The target is an AcrR-family DNA-binding transcriptional regulator from Actinomycetes.

Target sequence: MSVRRPHRRHGGRRTQQERRSATQARLLEATAEALADLGWAGLSTTEVSRRAGVSRGAQQHHYPTKMELVAAALEHLLNRLRDEYQQAYAALPDERRNVAGALDLFWEMLRQPPAIALLELALAGRTDETLRGLSADLNERVVAIIKEVFHELFPESLPEEMVDTTIRALFALLVGLSLQNSLDNDAHGHQAAVLAQVKAVANLLIPDDKGAAP

Starting nanobody, numbered sequentially along the chain: QVQLQESGGGLVQTGGSLRLSCKASGRTFSKQAIAWSRQAPGKQREFVASIGVGGWLTYYSGSVKGRFTVSRDNAKETVYLQMNDLKPEDSAVYYCAAIDVSTKKGGLSARGYWGRGTQVTVSS

The two are predicted to dock like this:
């Protein structure tokens, strides 16, 4: 028996869904880029469409408003940052897969456009009523993801109560350092010494089987 | 079925430059971190550099930091290793690997798929 028509039904749907997913990804990537480059105030759906290489009609079809586009981009950015970090950590040599190496990699990530885009969104939400609901829990969502990744990298290294406070402390320190660096581009040369102190504190708090080399 | 192919090796004088390429087929390349290693005759294979999926997260061994730069072009499914200020001790067969990551129970684990290598020879 010859049946040769599944291609019409499945191929058509999968092809359309693949194209829709690719267009959506391009729009969300462009949103992150634009947010990092231009900030919240400079972000527009027109600029996102231009950066994505997507028509305004297609952009409006997928994400009709700036708020819908940014909300979807937020979820996209968080998932992308988690995946990128996990894979980059796994690509480190064995002797660098420790707390110090994890912090160095996280520091590098905080300086990249997707992380800057999240920071821009968080800061804009302090003063922009249209963003308030979206950004109100952003910090808690980020901390939850960092804790999830921490448990994957350093399972059973700390009591859960200590994990939460340790992660919040280190995250606050590194975000603060990143912000200070962006203000003066490390003109006074303090970044390396401060980061070394952060790593030293982290090594005291997080027992690491592989040993840490600050 | 990912195939990795290194290219761009050759003979160069001390202080010279080379750019290596690591090409893999398929969409999985855009979802995988890439690591470079090298092996000189009679030596163990050593880590050189790595680059994350998005191209933002890089890491370099101390022996090459400041001289080598890793980059990627996901549209061409290629990772590059730009090697500047080459020294005789950089002479080796250079390999690239695509890294598969698992986050199942027991934490993070990873597996690499290495290419066949490309020879770099730095003469004095």
């Amino acid at each position: 028996m010859s049946v040769r028509r599944p291609h019409r039904r499945h191929g058509g749907r999968r092809t359309q869904q693949e194209r829709r997913s690719a267009t959506q990804a391009r729009l969300l990537e462009a949103t992150a880029e634009a947010l990092a480059d231009l900030g919240w105030a400079g972000l527009s759906t027109t600029e996102v469409s231009r950066r994505a290489g997507v028509s305004r009609g297609a952009q409006q079809h997928h994400y009709p408003t700036k708020m819908e586009l940014v909300a979807a981009a937020l979820e996209h950015l968080l998932n992308r940052l988690r995946d990128e970090y996990q894979q980059a950590y796994a690509a480190l040599p064995d002797e660098r897969r420790n707390v110090a190496g994890a912090l160095d990699l996280f520091w590098e990530m905080l300086r990249q456009p997707p992380a800057i885009a999240l920071l821009e969104l968080a800061l804009a939400g302090r003063t922009d009523e249209t963003l308030r609901g979206l950004s109100a829990d952003l910090n808690e969502r980020v901390v939850a993801i960092i804790k999830e990744v921490f448990h994957e990298l350093f399972p059973e290294s700390l009591p859960e109560e200590m994990v939460d406070t340790t992660i919040r402390a280190l995250f606050a320190l590194l975000v603060g350092l990143s912000l200070q660096n962006s203000l003066d581009n490390d003109a006074h040369g303090h970044q390396a010494a401060v980061l070394a102190q952060v790593k030293a504190v982290a090594n005291l708090l997080i027992p690491d089987d592989k040993g840490a080399a600050p | 079925q990912v195939q990795l192919q290194e290219s761009g090796g050759g003979l160069v004088q001390t202080g010279g430059s080379l750019r290596l390429s690591c090409k893999a087929s398929g969409r999985t390349f855009s979802k995988q971190a890439i690591a470079w290693s090298r092996q000189a005759p009679g030596k163990q294979r050593e880590f050189v550099a790595s680059i994350g999926v998005g191209g933002w997260l890089t890491y370099y061994s101390g022996s090459v930091k400041g001289r080598f730069t890793v980059s990627r072009d996901n549209a061409k499914e290629t990772v590059y290793l730009q090697m500047n200020d080459l020294k005789p001790e950089d002479s080796a067969v250079y390999y690239c690997a695509a890294i598969d990551v698992s986050t199942k129970k027991g934490g993070l684990s990873a597996r690499g798929y290495w290419g066949r290598g490309t020879q770099v020879t730095v003469s004095s």

All structures and outcomes here are model predictions, and none comes from an experiment.

## G52→L

The first variant changes the starting design, our initial reference, with G52→L in CDR2. Predicted outcome: a large loss of affinity. The glycine only grazes target E84 and A88, and with leucine there is no reliable pose. The loop probably lies too close to the target to fit a bulky side chain here.

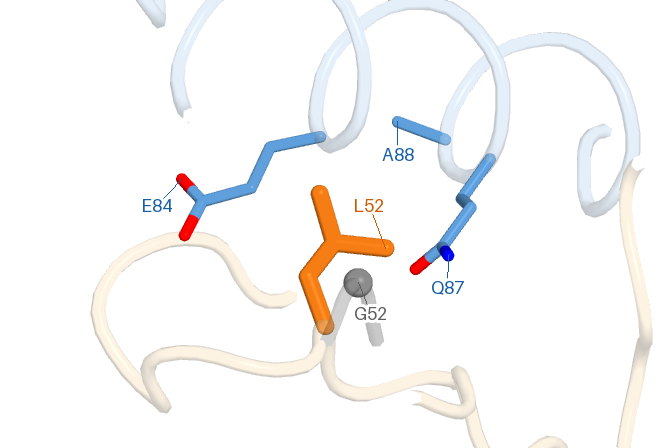
G52→L near target E84, Q87 and A88, with the old side chain gray, the new one orange and the target's residues blue. In every panel, a dashed line is a polar contact in that particular model; only those that persist from model to model count as bonds in the text.

## Y59→W

Versus the reference, Y59→W is predicted to bind far worse. This CDR2 tyrosine rests against target L92, P93 and R96 and hydrogen-bonds to R96. Tryptophan yields no dependable pose, perhaps because its larger ring cannot reproduce that fit.

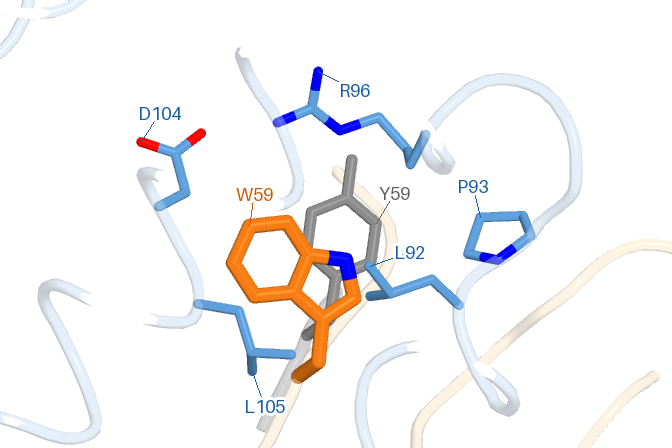
Y59→W with target L92, P93, R96, D104 and L105.

## V53→T

V53→T in the binder's CDR2 is predicted to strengthen binding. Valine sits against target E84 and Q87. Threonine, similar in shape, keeps the Q87 contact and adds a hydrogen bond to E84, which plausibly suits this polar stretch of helix. This variant becomes the reference.

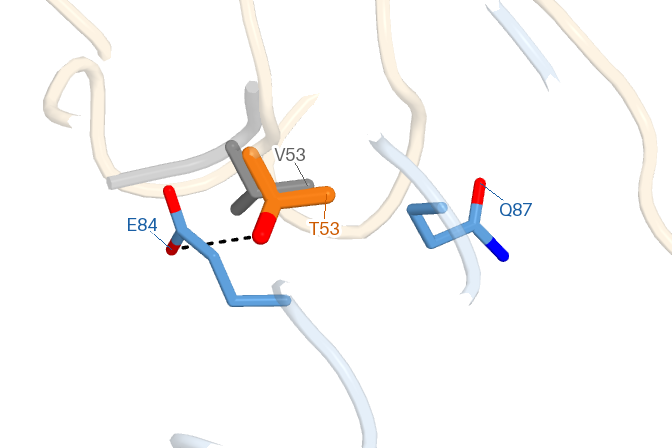
V53→T with target E84 and Q87.

## A33→V

For A33→V in CDR1, the prediction is a large drop in affinity. Alanine touches target Q87, and valine reaches A91 as well. But the pose shifts, and binder S50, T53 and I99 lose their contacts with target A91, Q87 and A90, respectively. The extra bulk seems to push the binder out of place.

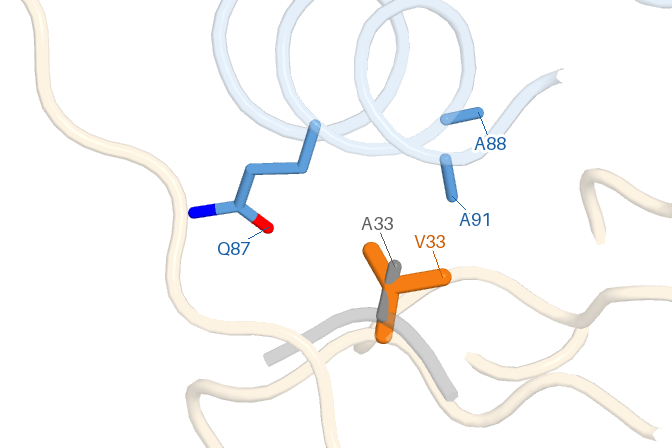
A33→V with target Q87, A88 and A91.

## S50→R/L57→T/I99→L

Compared with the reference, S50→R/L57→T/I99→L is expected to bind worse. In CDR2, R50 adds a hydrogen bond to the backbone of target A91, while T57 forms hydrogen bonds to target E84 but gives up leucine's contact with E108. In CDR3, L99 loses isoleucine's hold on target A90 and A91. The pose also moves, costing contacts at binder A33, F47 and T53. No single change can be blamed.

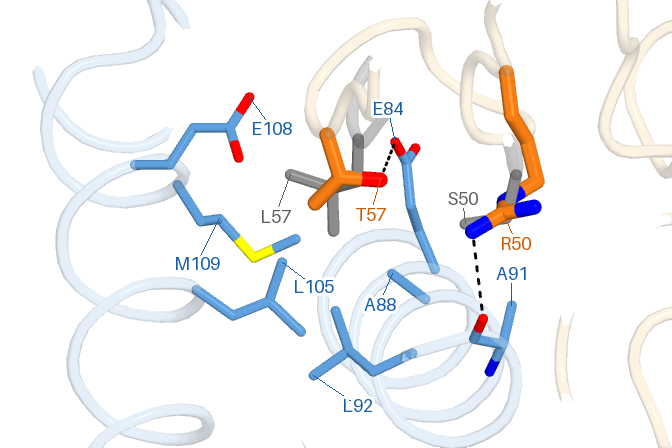
L57→T and S50→R with target E84, A88, A91, L92, L105, E108 and M109.

## Y59→F

Y59→F in the binder is predicted to weaken binding greatly. Phenylalanine still lies against target L92, P93 and R96, but it lacks the hydroxyl that bonds to R96. Together with the tryptophan result, this suggests that both the size and the polar tip of tyrosine matter.

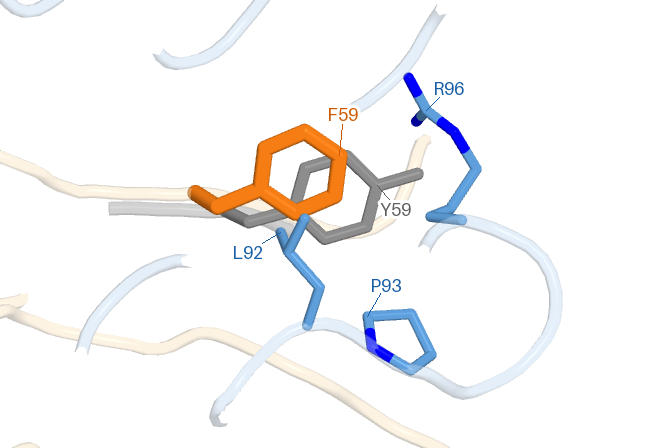
Y59→F with target L92, P93 and R96.

## G52→D

Next is G52→D. Predicted outcome: a steep loss of affinity. Glycine's light contact with target E84 and A88 again gives way to an uncertain pose. Aspartate could be repelled by E84, but uncharged leucine fares badly too, so lack of room is the simpler reading.

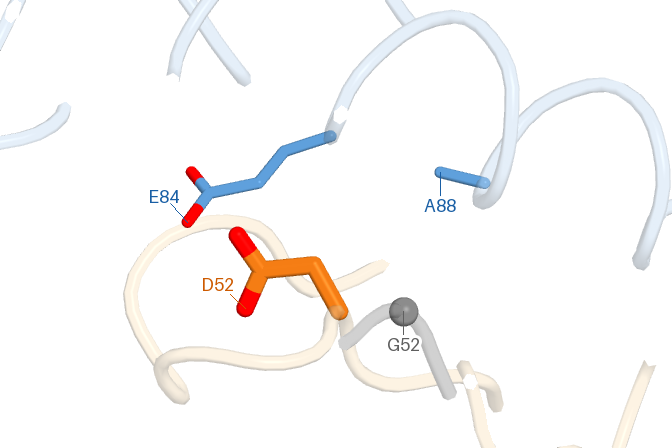
G52→D with target E84 and A88.

## A33→H

Against the reference, A33→H is modelled as binding far worse. Where alanine fits against target Q87, histidine leaves the binder without a settled pose. As with valine, the space appears too tight for the larger side chain.

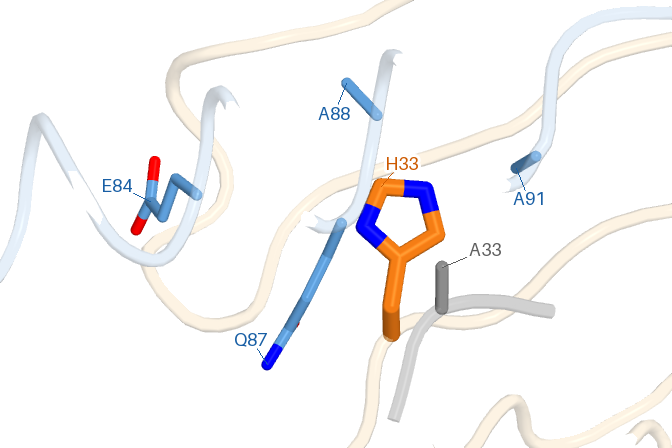
A33→H with target E84, Q87, A88 and A91.

## I99→L

On its own, I99→L in the binder is predicted to leave binding about as it is. Leucine keeps the contact with target A91 and drops A90. Elsewhere, binder A33 gains a backbone hydrogen bond to target Q87, and binder L108 reaches target Q86. The gains and the loss may cancel, and the reference keeps I99.

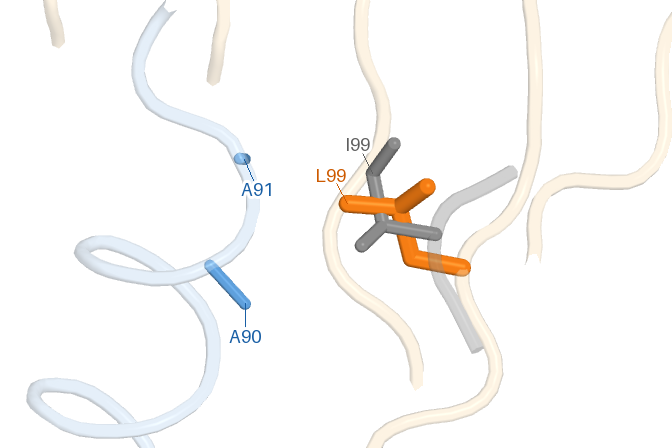
I99→L with target A90 and A91.

## G107→V

For G107→V in CDR3, the prediction is a gain of affinity. Glycine only brushes target E152 and P155, whereas valine settles against P155, a natural nonpolar partner. The A33–Q87 and L108–Q86 contacts between binder and target appear here too, though they came with no net benefit in the previous variant. V107 is carried forward.

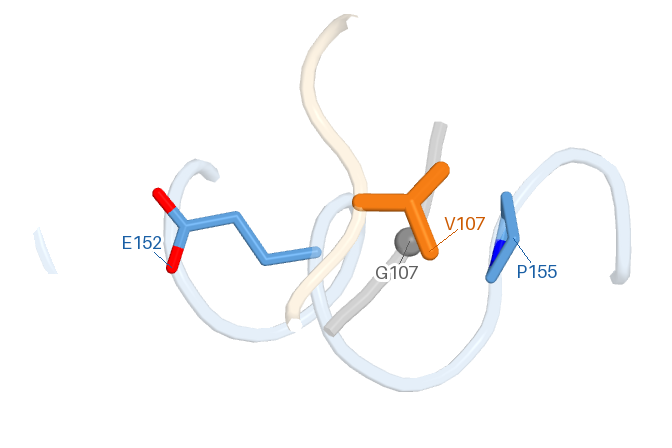
G107→V with target E152 and P155.

## T103→Y

Versus the reference, T103→Y is predicted to bind much worse. This CDR3 threonine sits against target E152, while tyrosine contacts Q86 instead. Binder L108 loses its packing with target Q86 and E152, and binder A33 loses its hydrogen bond to target Q87. The large ring probably disturbs how the loop is seated.

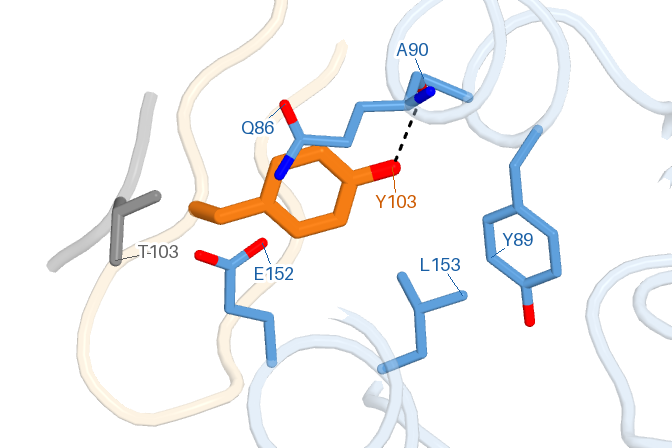
T103→Y with target Q86, Y89, A90, E152 and L153.

## V107→S

V107→S in the binder is expected to leave binding roughly unchanged. Serine gives up target P155 and only skims E152, so the P155 contact is unlikely to explain valine's earlier gain. Perhaps either residue steadies a loop that glycine leaves flexible, but the contacts don't settle it. The reference keeps V107.

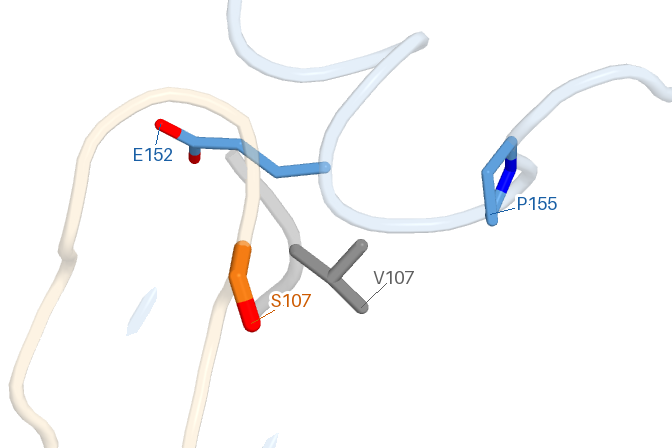
V107→S with target E152 and P155.

## A110→L

This variant carries A110→L in CDR3. Predicted outcome: a large loss of affinity. Alanine just reaches target A90, while leucine presses against A90 and R97. In exchange, binder A33 loses its hydrogen bond to target Q87, and binder T103 and L108 lose target E152 and Q86, respectively. The new contacts seem to cost more than they contribute.

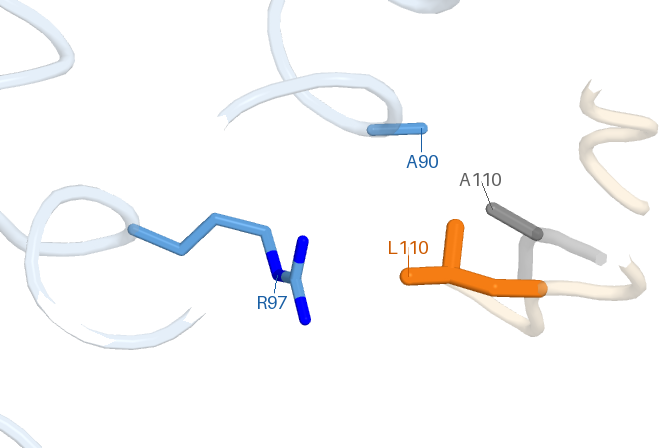
A110→L with target A90 and R97.

## G54→F

Compared with the reference, G54→F in CDR2 is predicted to bind better. The backbone hydrogen bond to target E84 survives, and the new ring lies against R80 and E84. The long side chains of both offer carbon surface that an aromatic ring can cover, a likely source of the gain. Binder T53 trades its contact with target Q87 for a backbone hydrogen bond to E84. This is the new reference.

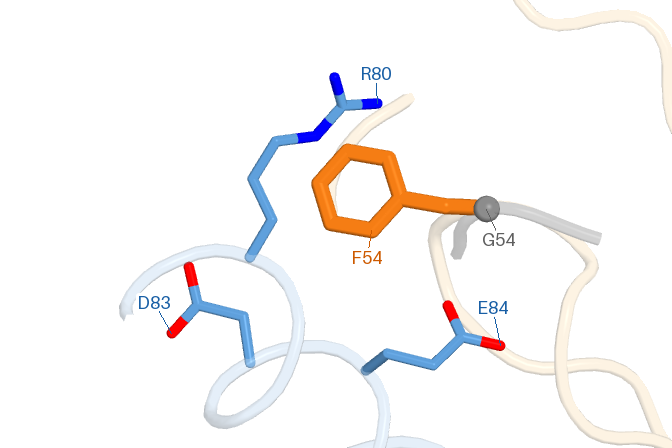
G54→F with target R80, D83 and E84.

## K31→H/Y59→F/A110→I

Together, K31→H/Y59→F/A110→I in the binder are predicted to weaken binding. In CDR1, H31 grazes target Q87 just as lysine does. F59 keeps tyrosine's packing, and the current reference shows no hydrogen bond from Y59 to target R96 for it to lose. I110 reaches target A90 and R97, and binder T53 and F54 pick up target D83.

The contacts don't explain the decline. Earlier results cast suspicion on F59 and on bulk at position 110, but this variant cannot separate them.

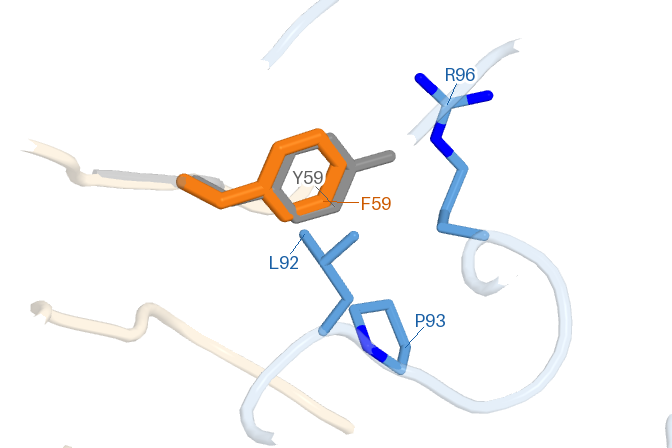
Y59→F with target L92, P93 and R96.

## L57→S

For L57→S, the prediction is a large drop in affinity. Leucine nestles among target E84, Y85, A88, L105, E108 and M109. Serine keeps only E84, including the backbone hydrogen bond, and likely leaves a largely hydrophobic pocket unfilled. Binder Y59 regains its hydrogen bond to target R96, which is not enough to compensate.

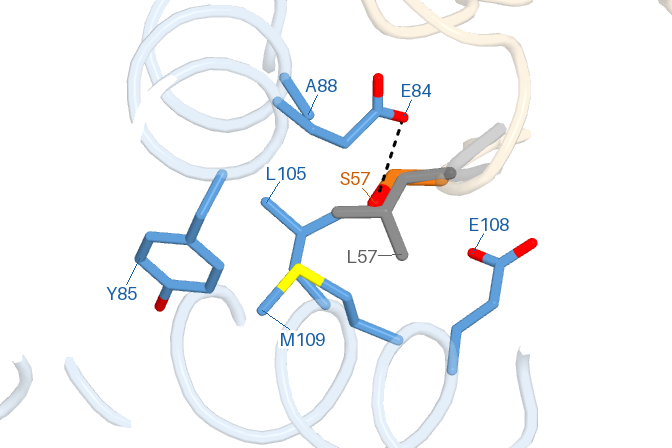
L57→S with target E84, Y85, A88, L105, E108 and M109.

## S30→D/T53→P/D100→E

Versus the reference, S30→D/T53→P/D100→E is predicted to bind better. Binder positions 30 in CDR1 and 100 in CDR3 have no lasting target contact before or after. Proline replaces T53's backbone hydrogen bond to target E84 with packing against E84 and Q87. It may also stiffen CDR2 in a useful shape, but the credit belongs to the three changes as a set. All are kept.

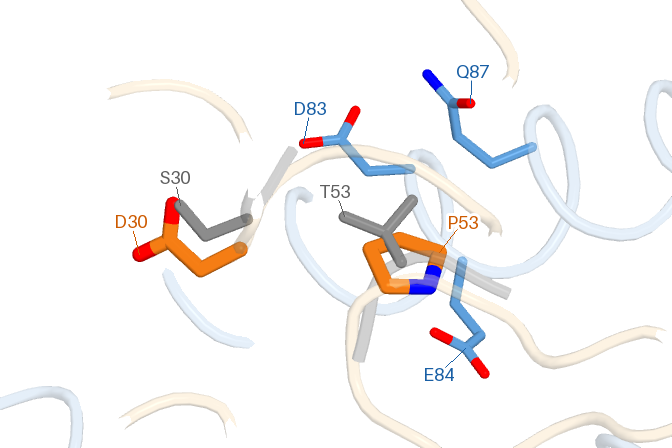
T53→P and S30→D with target D83, E84 and Q87.

## What this target wants

That last variant is the best overall. It differs from the start by S30→D/V53→P/G54→F/D100→E/G107→V and is predicted to bind far better, with a confidently modelled interface.

Final sequence: QVQLQESGGGLVQTGGSLRLSCKASGRTFDKQAIAWSRQAPGKQREFVASIGPFGWLTYYSGSVKGRFTVSRDNAKETVYLQMNDLKPEDSAVYYCAAIEVSTKKGVLSARGYWGRGTQVTVSS

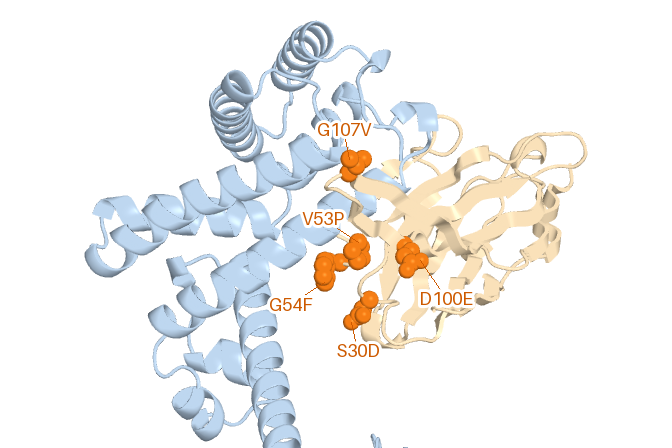
The final complex, with the target pale blue, the binder pale orange and the side chains that differ from the start as orange spheres.

The predictions favor a binder that fits closely along the target's helix from R80 to A91. Binder F54, W56 and L57 all make backbone hydrogen bonds to target E84, and binder K31 and A33 do the same with Q87. In CDR2, the favored side chains are an aromatic at 54 over target R80 and E84, a hydrophobic leucine at 57 reaching L105 and M109, and tyrosine at 59 beside L92, P93 and R96. Position 53 does well with threonine, or with proline alongside D30 and E100.

In CDR3, isoleucine or leucine works at 99 against target A91, and valine or serine is preferred to glycine at 107. Binder L108, never varied, meets target Y89, E152 and L153 and pairs backbones with E152.

The predictions disfavor added bulk at binder G52, A33, T103 and A110, a small polar residue at 57, and other aromatics at 59. Extra contacts are a poor bargain when they displace those already holding the binder in place.